# Fitting a minibinder to ClpS

The target is the ATP-dependent Clp protease adapter protein ClpS from Pseudomonadota.

Target sequence: MATRPFEDDGAILEAVKLPLKPPRRYQIVLLNDDFTPMDFVVEVLMRFFGMDEAKAVAVMMAVHTQGKGVCGVYSKEVAEMKVMQVNRYARENQHPLQCQMEIV

Starting minibinder: SEEEEDRRKIPGYVRFIRQARRELRRFGSLSPLIQRLLEEQEEKLRKVLRREGLPGEFDRLAEADQ

Co-folded model of the target and the binder:
Amino acid sequence: MATRPFEDDGAILEAVKLPLKPPRRYQIVLLNDDFTPMDFVVEVLMRFFGMDEAKAVAVMMAVHTQGKGVCGVYSKEVAEMKVMQVNRYARENQHPLQCQMEIV
Amino acid sequence: SEEEEDRRKIPGYVRFIRQARRELRRFGSLSPLIQRLLEEQEEKLRKVLRREGLPGEFDRLAEADQ
């Protein structure tokens, strides 16, 4: 039940006889900036999102050319954890890279 | 057309090239991966500019900010 209460819009479901709504999914994005080195972005994508190099490069280029790149789609709790881990890692390496989650 | 689509990619090529060249100036080198990508994007930009009759624009467009 932990994932369902965290994915609810704050409402407590009152009746167990009603169908529960599907879990909400969140996509994680990296945002472009002018200071984070490009190969650090590739490293983040490989390390935290399990991408191989070719995929990580494609997403990094999308970040740079389109302003953001999609890293993956996850449940709310998993997305929150990955966003926190990526942002912490970037700050530890003194980069302003921003990772955010968006409802899909 | 394919030519019009390639022309629309010029801003993306320019943004990538400028950022990679800025990184080269800041850090003195690029990783082998980023160096290879930079060379690929530069060749793509040169190719589009030649086709558009603007080969002399490469240096101006590829110039990083001050």
């Amino acid at each position: 039940m932990a994932t369902r209460p965290f994915e609810d819009d704050g409402a407590i479901l009152e009746a167990v006889k009603l169908p529960l709504k599907p879990p909400r999914r969140y996509q994680i994005v990296l945002l472009n900036d002018d200071f984070t080195p490009m190969d650090f972005v590739v490293e983040v994508l490989m390390r935290f999102f399990g991408m191989d190099e070719a995929k990580a490069v494609a997403v990094m280029m999308a970040v740079h050319t389109q302003g953001k790149g999609v890293c993956g789609v996850y449940s709310k709790e998993v997305a929150e954890m990955k966003v926190m881990q990526v942002n912490r890692y970037a700050r530890e390496n003194q980069h302003p890279l921003q990772c955010q989650m968006e409802i899909v | 057309s394919e030519e019009e689509e390639d022309r629309r990619k010029i801003p993306g090529y320019v943004r990538f090239i400028r950022q990679a060249r800025r990184e080269l100036r800041r850090f003195g080198s690029l990783s082998p991966l980023i160096q290879r990508l930079l060379e690929e994007q530069e060749e793509k930009l040169r190719k589009v500019l030649r086709r558009e009759g603007l080969p002399g624009e490469f240096d101006r467009l590829a110039e990083a900010d001050q």

All structures and effects on binding described here are a prediction model's plausible estimates, not measurements.

## Along the binder's helices

Round 1 makes Q19N in the binder's first helix, and here the change lowers predicted binding. Glutamine hydrogen-bonds to the target's D33 backbone and H64 and lies against M38 and H64. Asparagine, one carbon shorter, only grazes M38 and H64, so it probably lacks the reach. The starting sequence remains the working design.

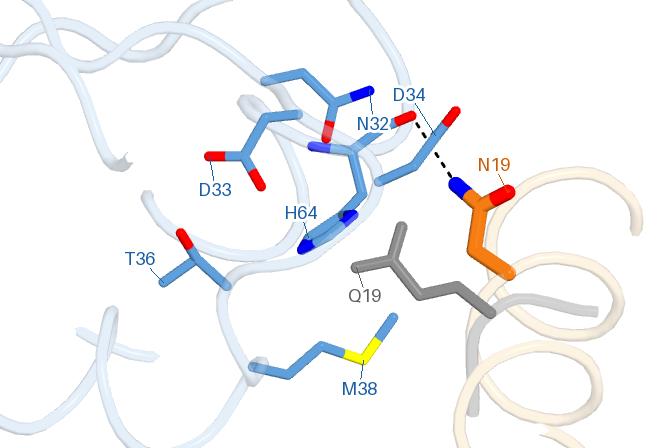
Q19N, with the old side chain in gray, the new one in orange, and target residues including D33, M38 and H64 in blue. Each close-up shows one of several predicted models, with close polar atoms joined by dashes; the discussion ignores those that don't recur across predictions.

Round 2 tries E52R in the second helix. Per the model, binding moves neither up nor down. Neither side chain holds a contact with the target, which may be why reversing the charge matters little. The change is set aside.

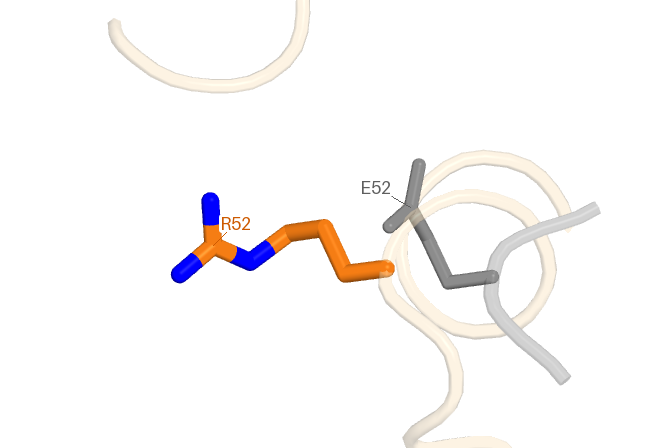
E52R, with no target residue near enough to draw.

Round 3 installs E23N in the first helix, and the model expects a superior binder. Asparagine keeps glutamate's contact with target M38 and the hydrogen bond to its backbone, but leaves P37. Elsewhere, binder L33 meets target E53, and binder Q19 loses its hydrogen bond to target H64. A neutral amide may suit a surface bordered by aspartates better than an acid does. E23N enters the working design.

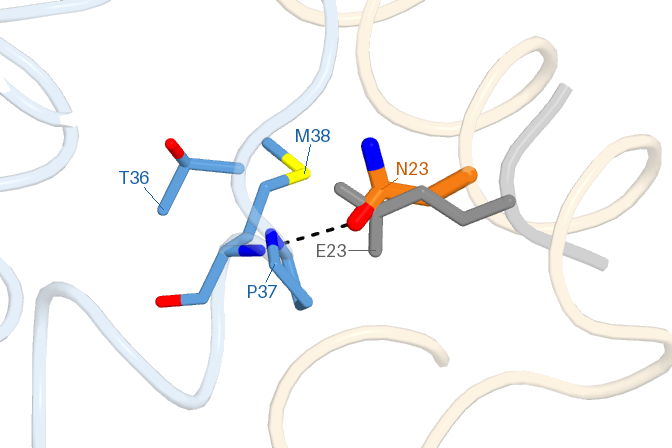
E23N beside target T36, P37 and M38.

In round 4, R15Y/L33D/L37F greatly hinders predicted binding. Beforehand, binder R15 hydrogen-bonds to the backbone of target T65, while both second-helix leucines rest on target V57. The variant cannot be placed reliably, so its contacts are unknown. A charge or a bulky ring beside V57 could be responsible, but the effects cannot be separated, and none of the changes is kept.

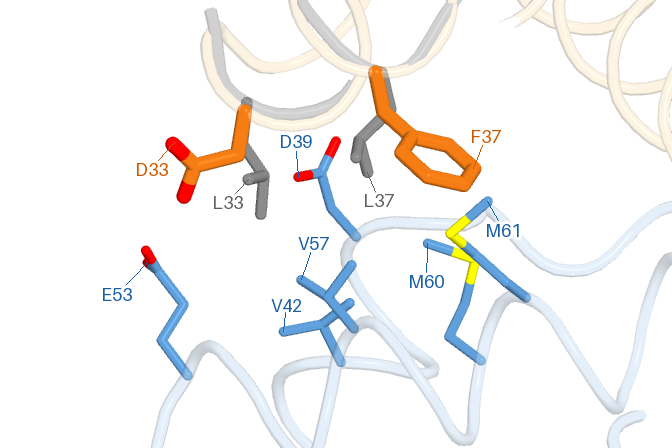
L33D and L37F, laid onto the earlier design's pose, near target V42, E53, V57 and M61.

## The ends and middle of the first helix

Round 5 makes F27Y at the end of the first helix. Here the change raises predicted binding. The ring still lies on target P37, and tyrosine adds a hydrogen bond to the backbone of target F35, while binder N23 now also touches P37. The hydroxyl plausibly supplies a polar anchor at no cost in packing. F27Y is carried forward.

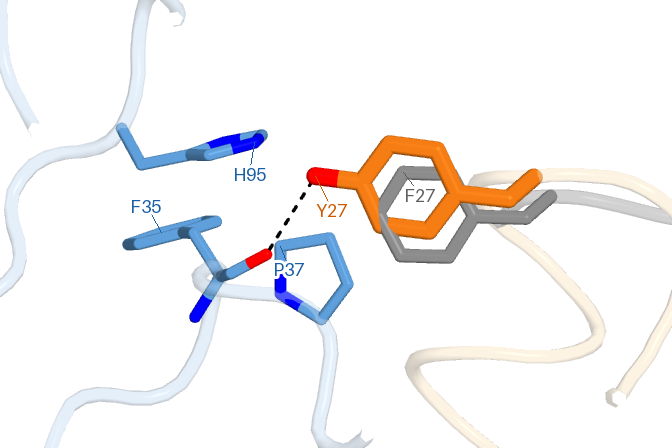
F27Y with target F35, P37 and H95.

After P11V in round 6, modelled binding moves sharply downward from the working design, so proline stays. Neither residue at this first-helix position steadily touches the target. Yet binder F16 loses target T65 as R15 settles against it, and binder Q19 and R22 stop packing against target D34. Proline may shape the helix in a way that positions these residues.

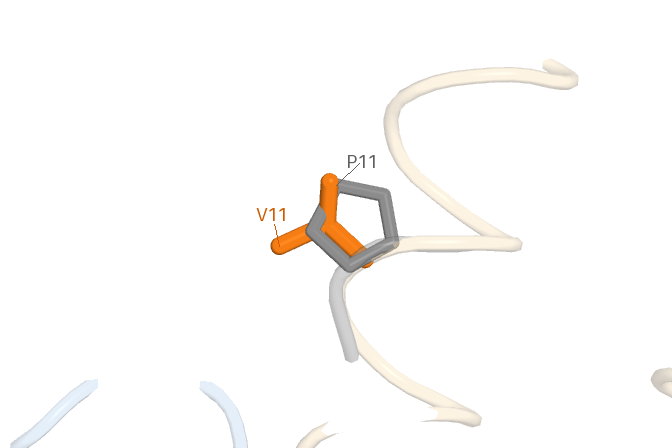
P11V, with no target residue in drawing range.

With F16I/E43A/E52R installed in round 7, the design is predicted to bind better. Binder F16 touches target M38, M60, M61 and T65, whereas the smaller isoleucine keeps only M61 and T65. Binder R15, S31 and L33 gain packing against target T65, D39 and V42, respectively, and binder Q41 leaves target M61. Second-helix positions 43 and 52 have no lasting contacts. Isoleucine may let the helices settle differently, but no variant isolates its effect. All three changes join the working design.

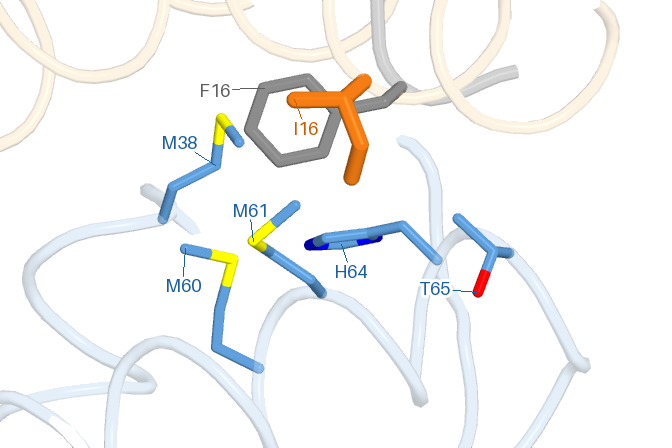
F16I among target M38, M60, M61, H64 and T65.

## Around both helices

For this binder, R7A/E39D/R50E in round 8 is computed to be binding-neutral. The changes remove a positive charge from the first helix, and shorten an acid and reverse a charge in the second. None of these sites engages the target before or after, and the working design is unchanged.

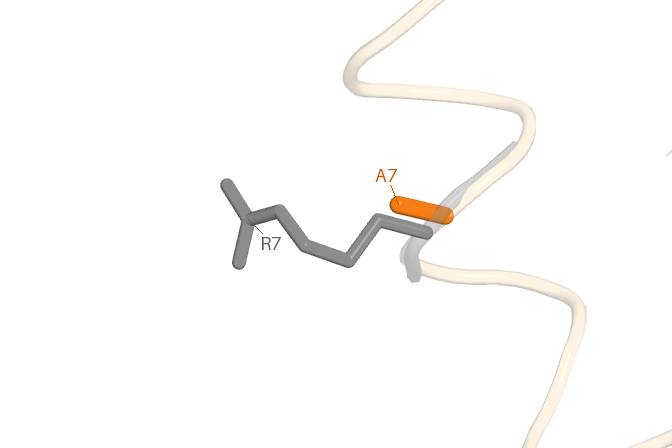
R7A, with no target residue close enough to show.

Round 9 combines E2Q/R7A/K44N, which keeps predicted binding steady. Charged residues early in the first helix and midway along the second become neutral, without making or losing a stable target contact. Their charges appear dispensable as a group, but the changes are not adopted.

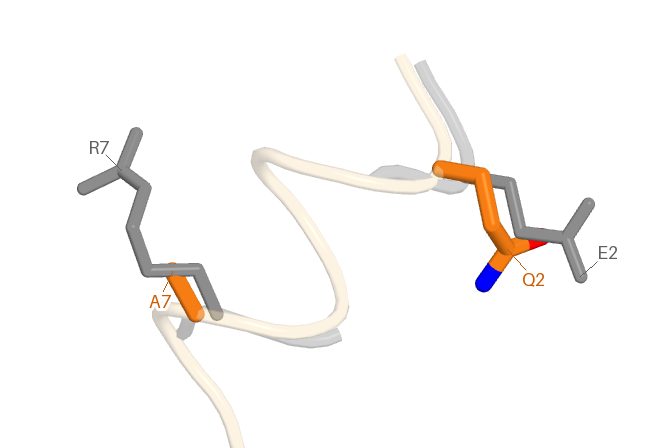
E2Q and R7A, with no target residue near enough to draw.

Round 10 tries Q19F, and per the model, binding falls far below that of the working design. Phenylalanine touches target D34, M38 and H64 as glutamine does, but its ring cannot hydrogen-bond to the D33 backbone. Binder R22 also loses its packing and salt bridge with target D34, and binder N23 leaves target P37. Nonpolar bulk seems a poor substitute for this polar network, and Q19 stays.

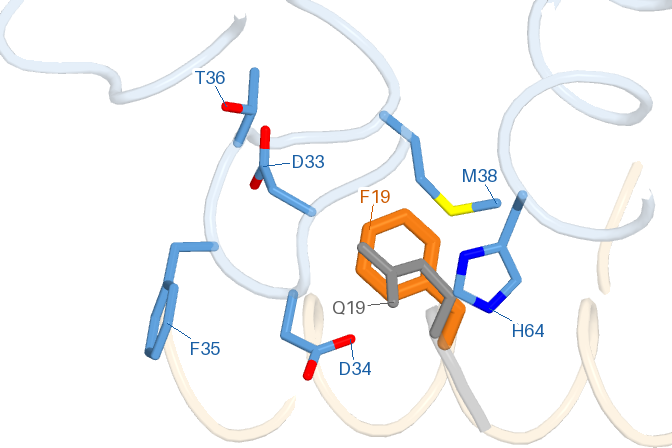
Q19F near target D33, D34, M38 and H64.

With Q19H/L33K/I34T in round 11, the model expects a far inferior binder. The changes replace the glutamine bonded to target D33 and make two second-helix residues polar: binder L33, which covers target V42, E53 and V57, and binder I34, which meets target M38 and D39. No dependable bound arrangement emerges. Lost hydrophobic packing may contribute, though no single change can be blamed, and the set is dropped.

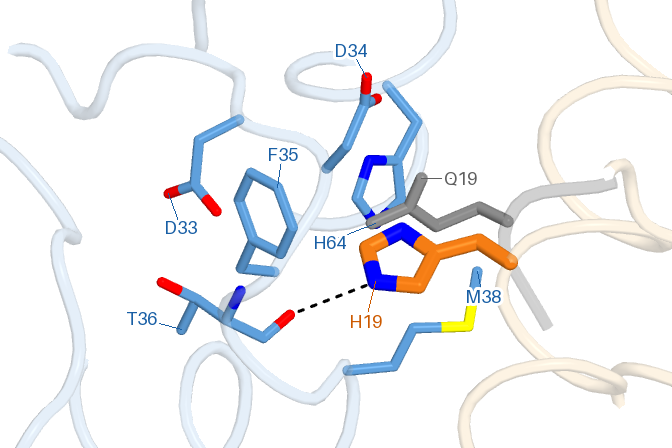
Q19H near target D33, D34, M38 and H64.

## The chain ends and the connecting loop

In round 12, E2Q alone is neutral for predicted binding. Neither the acid nor the amide holds on to the target from this N-terminal position, consistent with round 9. The working design keeps E2.

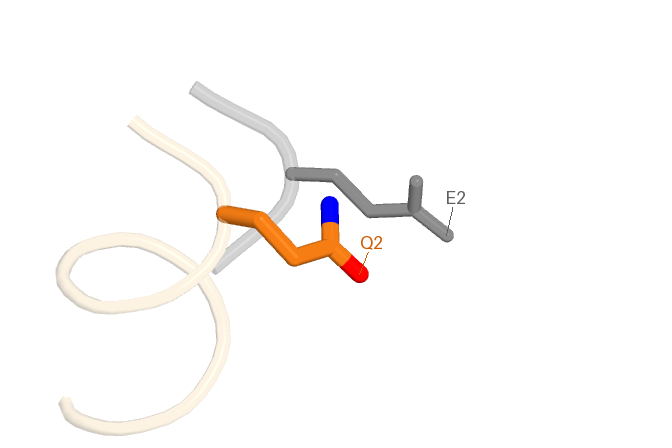
E2Q, with no target residue in drawing range.

Round 13 makes S31K in the loop between the helices. Here the change lowers predicted binding steeply. Serine touches and hydrogen-bonds to target D39, and lysine touches the same residue through a salt bridge. The contacts alone do not explain the loss, although a long, flexible side chain may fit poorly where a short hydroxyl suffices. Serine is retained.

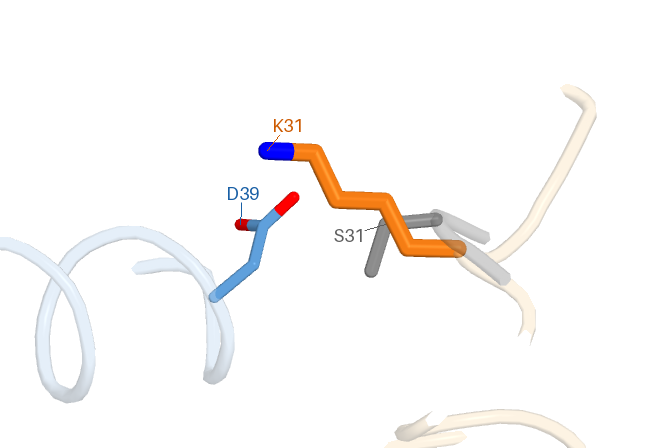
S31K beside target D39.

After A64E in round 14, computed binding stays about level. This position in the binder's C-terminal tail has no persistent target contact in either form. Binder S31 loses its packing against target D39 with little apparent consequence, and the change is left out.

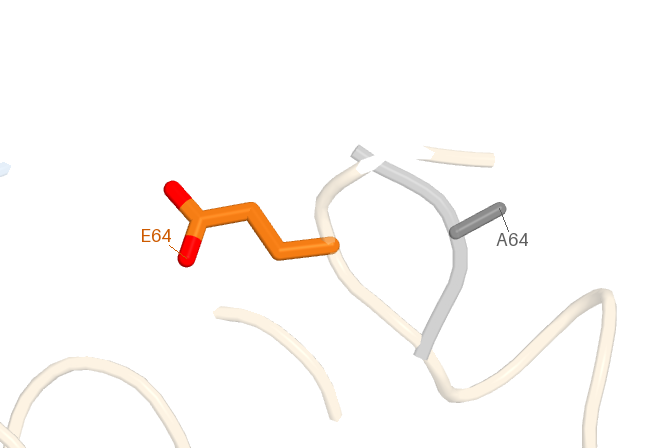
A64E, with no target residue close enough to show.

## The target-facing side of the first helix

Round 15 installs A20M, and the predicted result is a much weaker binder. Alanine's methyl group sits against target M38, while the methionine variant cannot be positioned with any certainty. The likely reason is that the helix lies too close to M38 to admit a long side chain. Alanine stays.

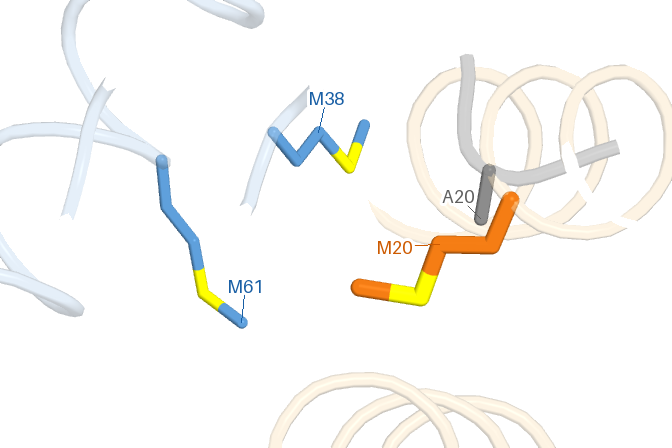
A20M with target M38 and M61.

In round 16, Y27V hinders predicted binding. Valine keeps neither the hydrogen bond to the target's F35 backbone nor the contact with P37. Binder S31 and L33 also lose packing against target D39 and V42, although binder R26 gains a hydrogen bond to the backbone of target D34. Together with round 5, this suggests that both the ring's reach and its hydroxyl count. Tyrosine is kept.

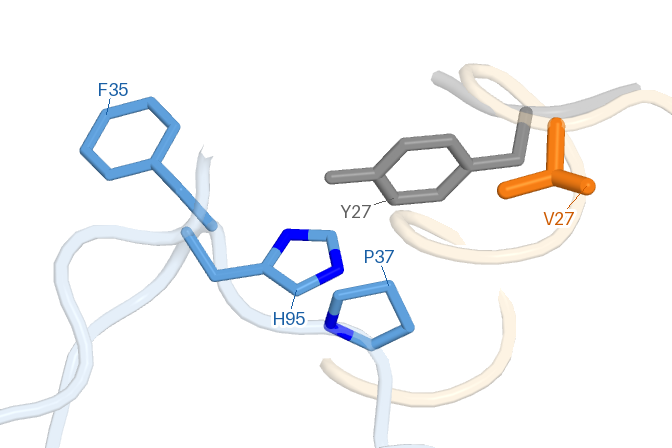
Y27V with target F35, P37 and H95.

Round 17 makes I16T, which greatly lowers modelled binding. Isoleucine rests against target M61 and T65, whereas the smaller, more polar threonine only brushes them and M38. Binder Q19 loses its bond to the target's D33 backbone, and binder R22 and S31 lose packing against target D34 and D39, while R26 again bonds to the D34 backbone. Nonpolar bulk here appears to seat the wider interface, and I16 remains.

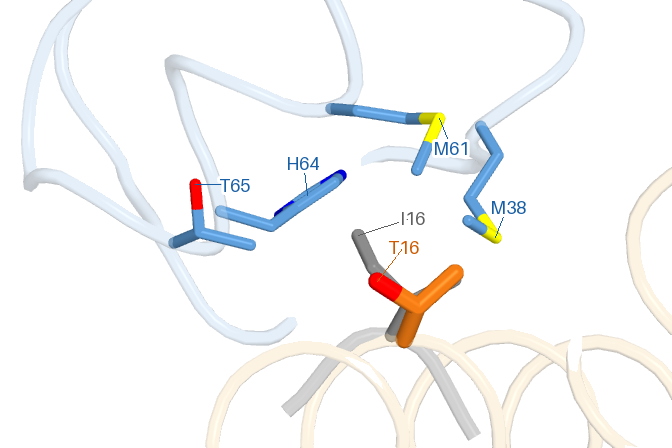
I16T among target M38, M61, H64 and T65.

Round 18 tries Q19R. Per the model, binding moves downward. Arginine preserves glutamine's contacts and adds a hydrogen bond to the backbone of target T36, while binder R36 forms a salt bridge with target E53. As with Q19F, however, binder R22 parts from target D34 and binder N23 from target P37. A larger residue at position 19 seems to disturb its neighbours, and glutamine is retained.

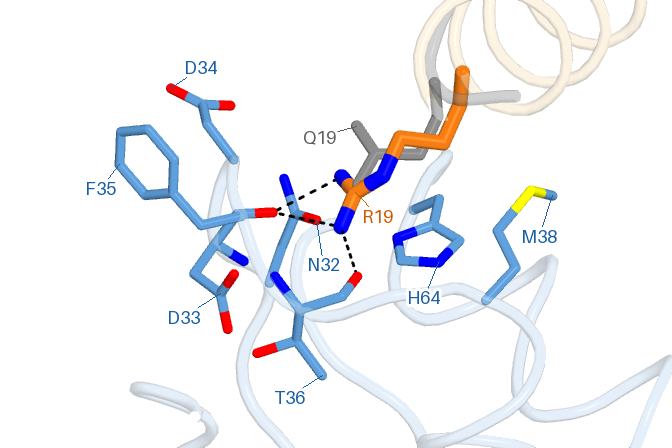
Q19R near target D33, D34, T36, M38 and H64.

## The whole interface

The best design carries F16I/E23N/F27Y/E43A/E52R. It is predicted to bind far better than the starting sequence, with a confidently modelled interface.

Final sequence: SEEEEDRRKIPGYVRIIRQARRNLRRYGSLSPLIQRLLEEQEAKLRKVLRRRGLPGEFDRLAEADQ

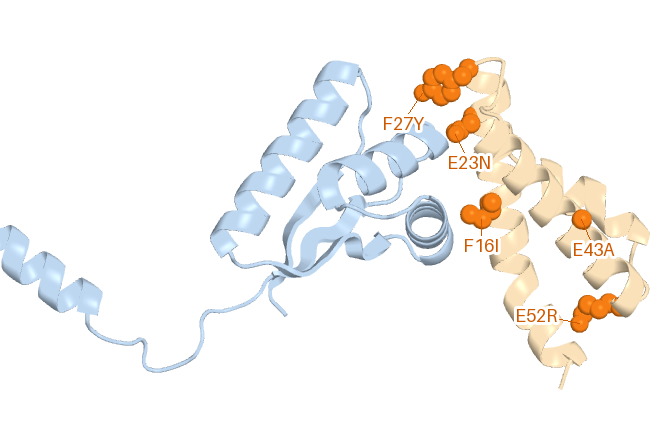
The final complex, with the target in pale blue, the binder in pale orange, and side chains that differ from the start as orange spheres.

The predictions favor a binder that covers the nonpolar surface around target M38, V42, V57 and M61 with closely fitting hydrophobic side chains: isoleucine at 16, a small alanine at 20, and L33, I34 and L37 on the second helix. The last three are changed only in combinations, so their individual requirements are less certain.

Along the target's stretch from D33 to D39, the predictions favor neutral hydrogen-bonding groups of matching length. Binder Q19, N23 and Y27 reach the backbones of target D33, M38 and F35, respectively, and binder S31 bonds to target D39. Binder R22 adds a salt bridge to target D34.

They disfavor shortening or enlarging binder Q19, bulk at 20, a small polar residue at 16, loss of the ring at 27, and lysine at 31, despite its complementary charge. The charge changes tried away from the interface appear to matter little, but binder P11 is worth preserving even though it has no lasting contact with ClpS.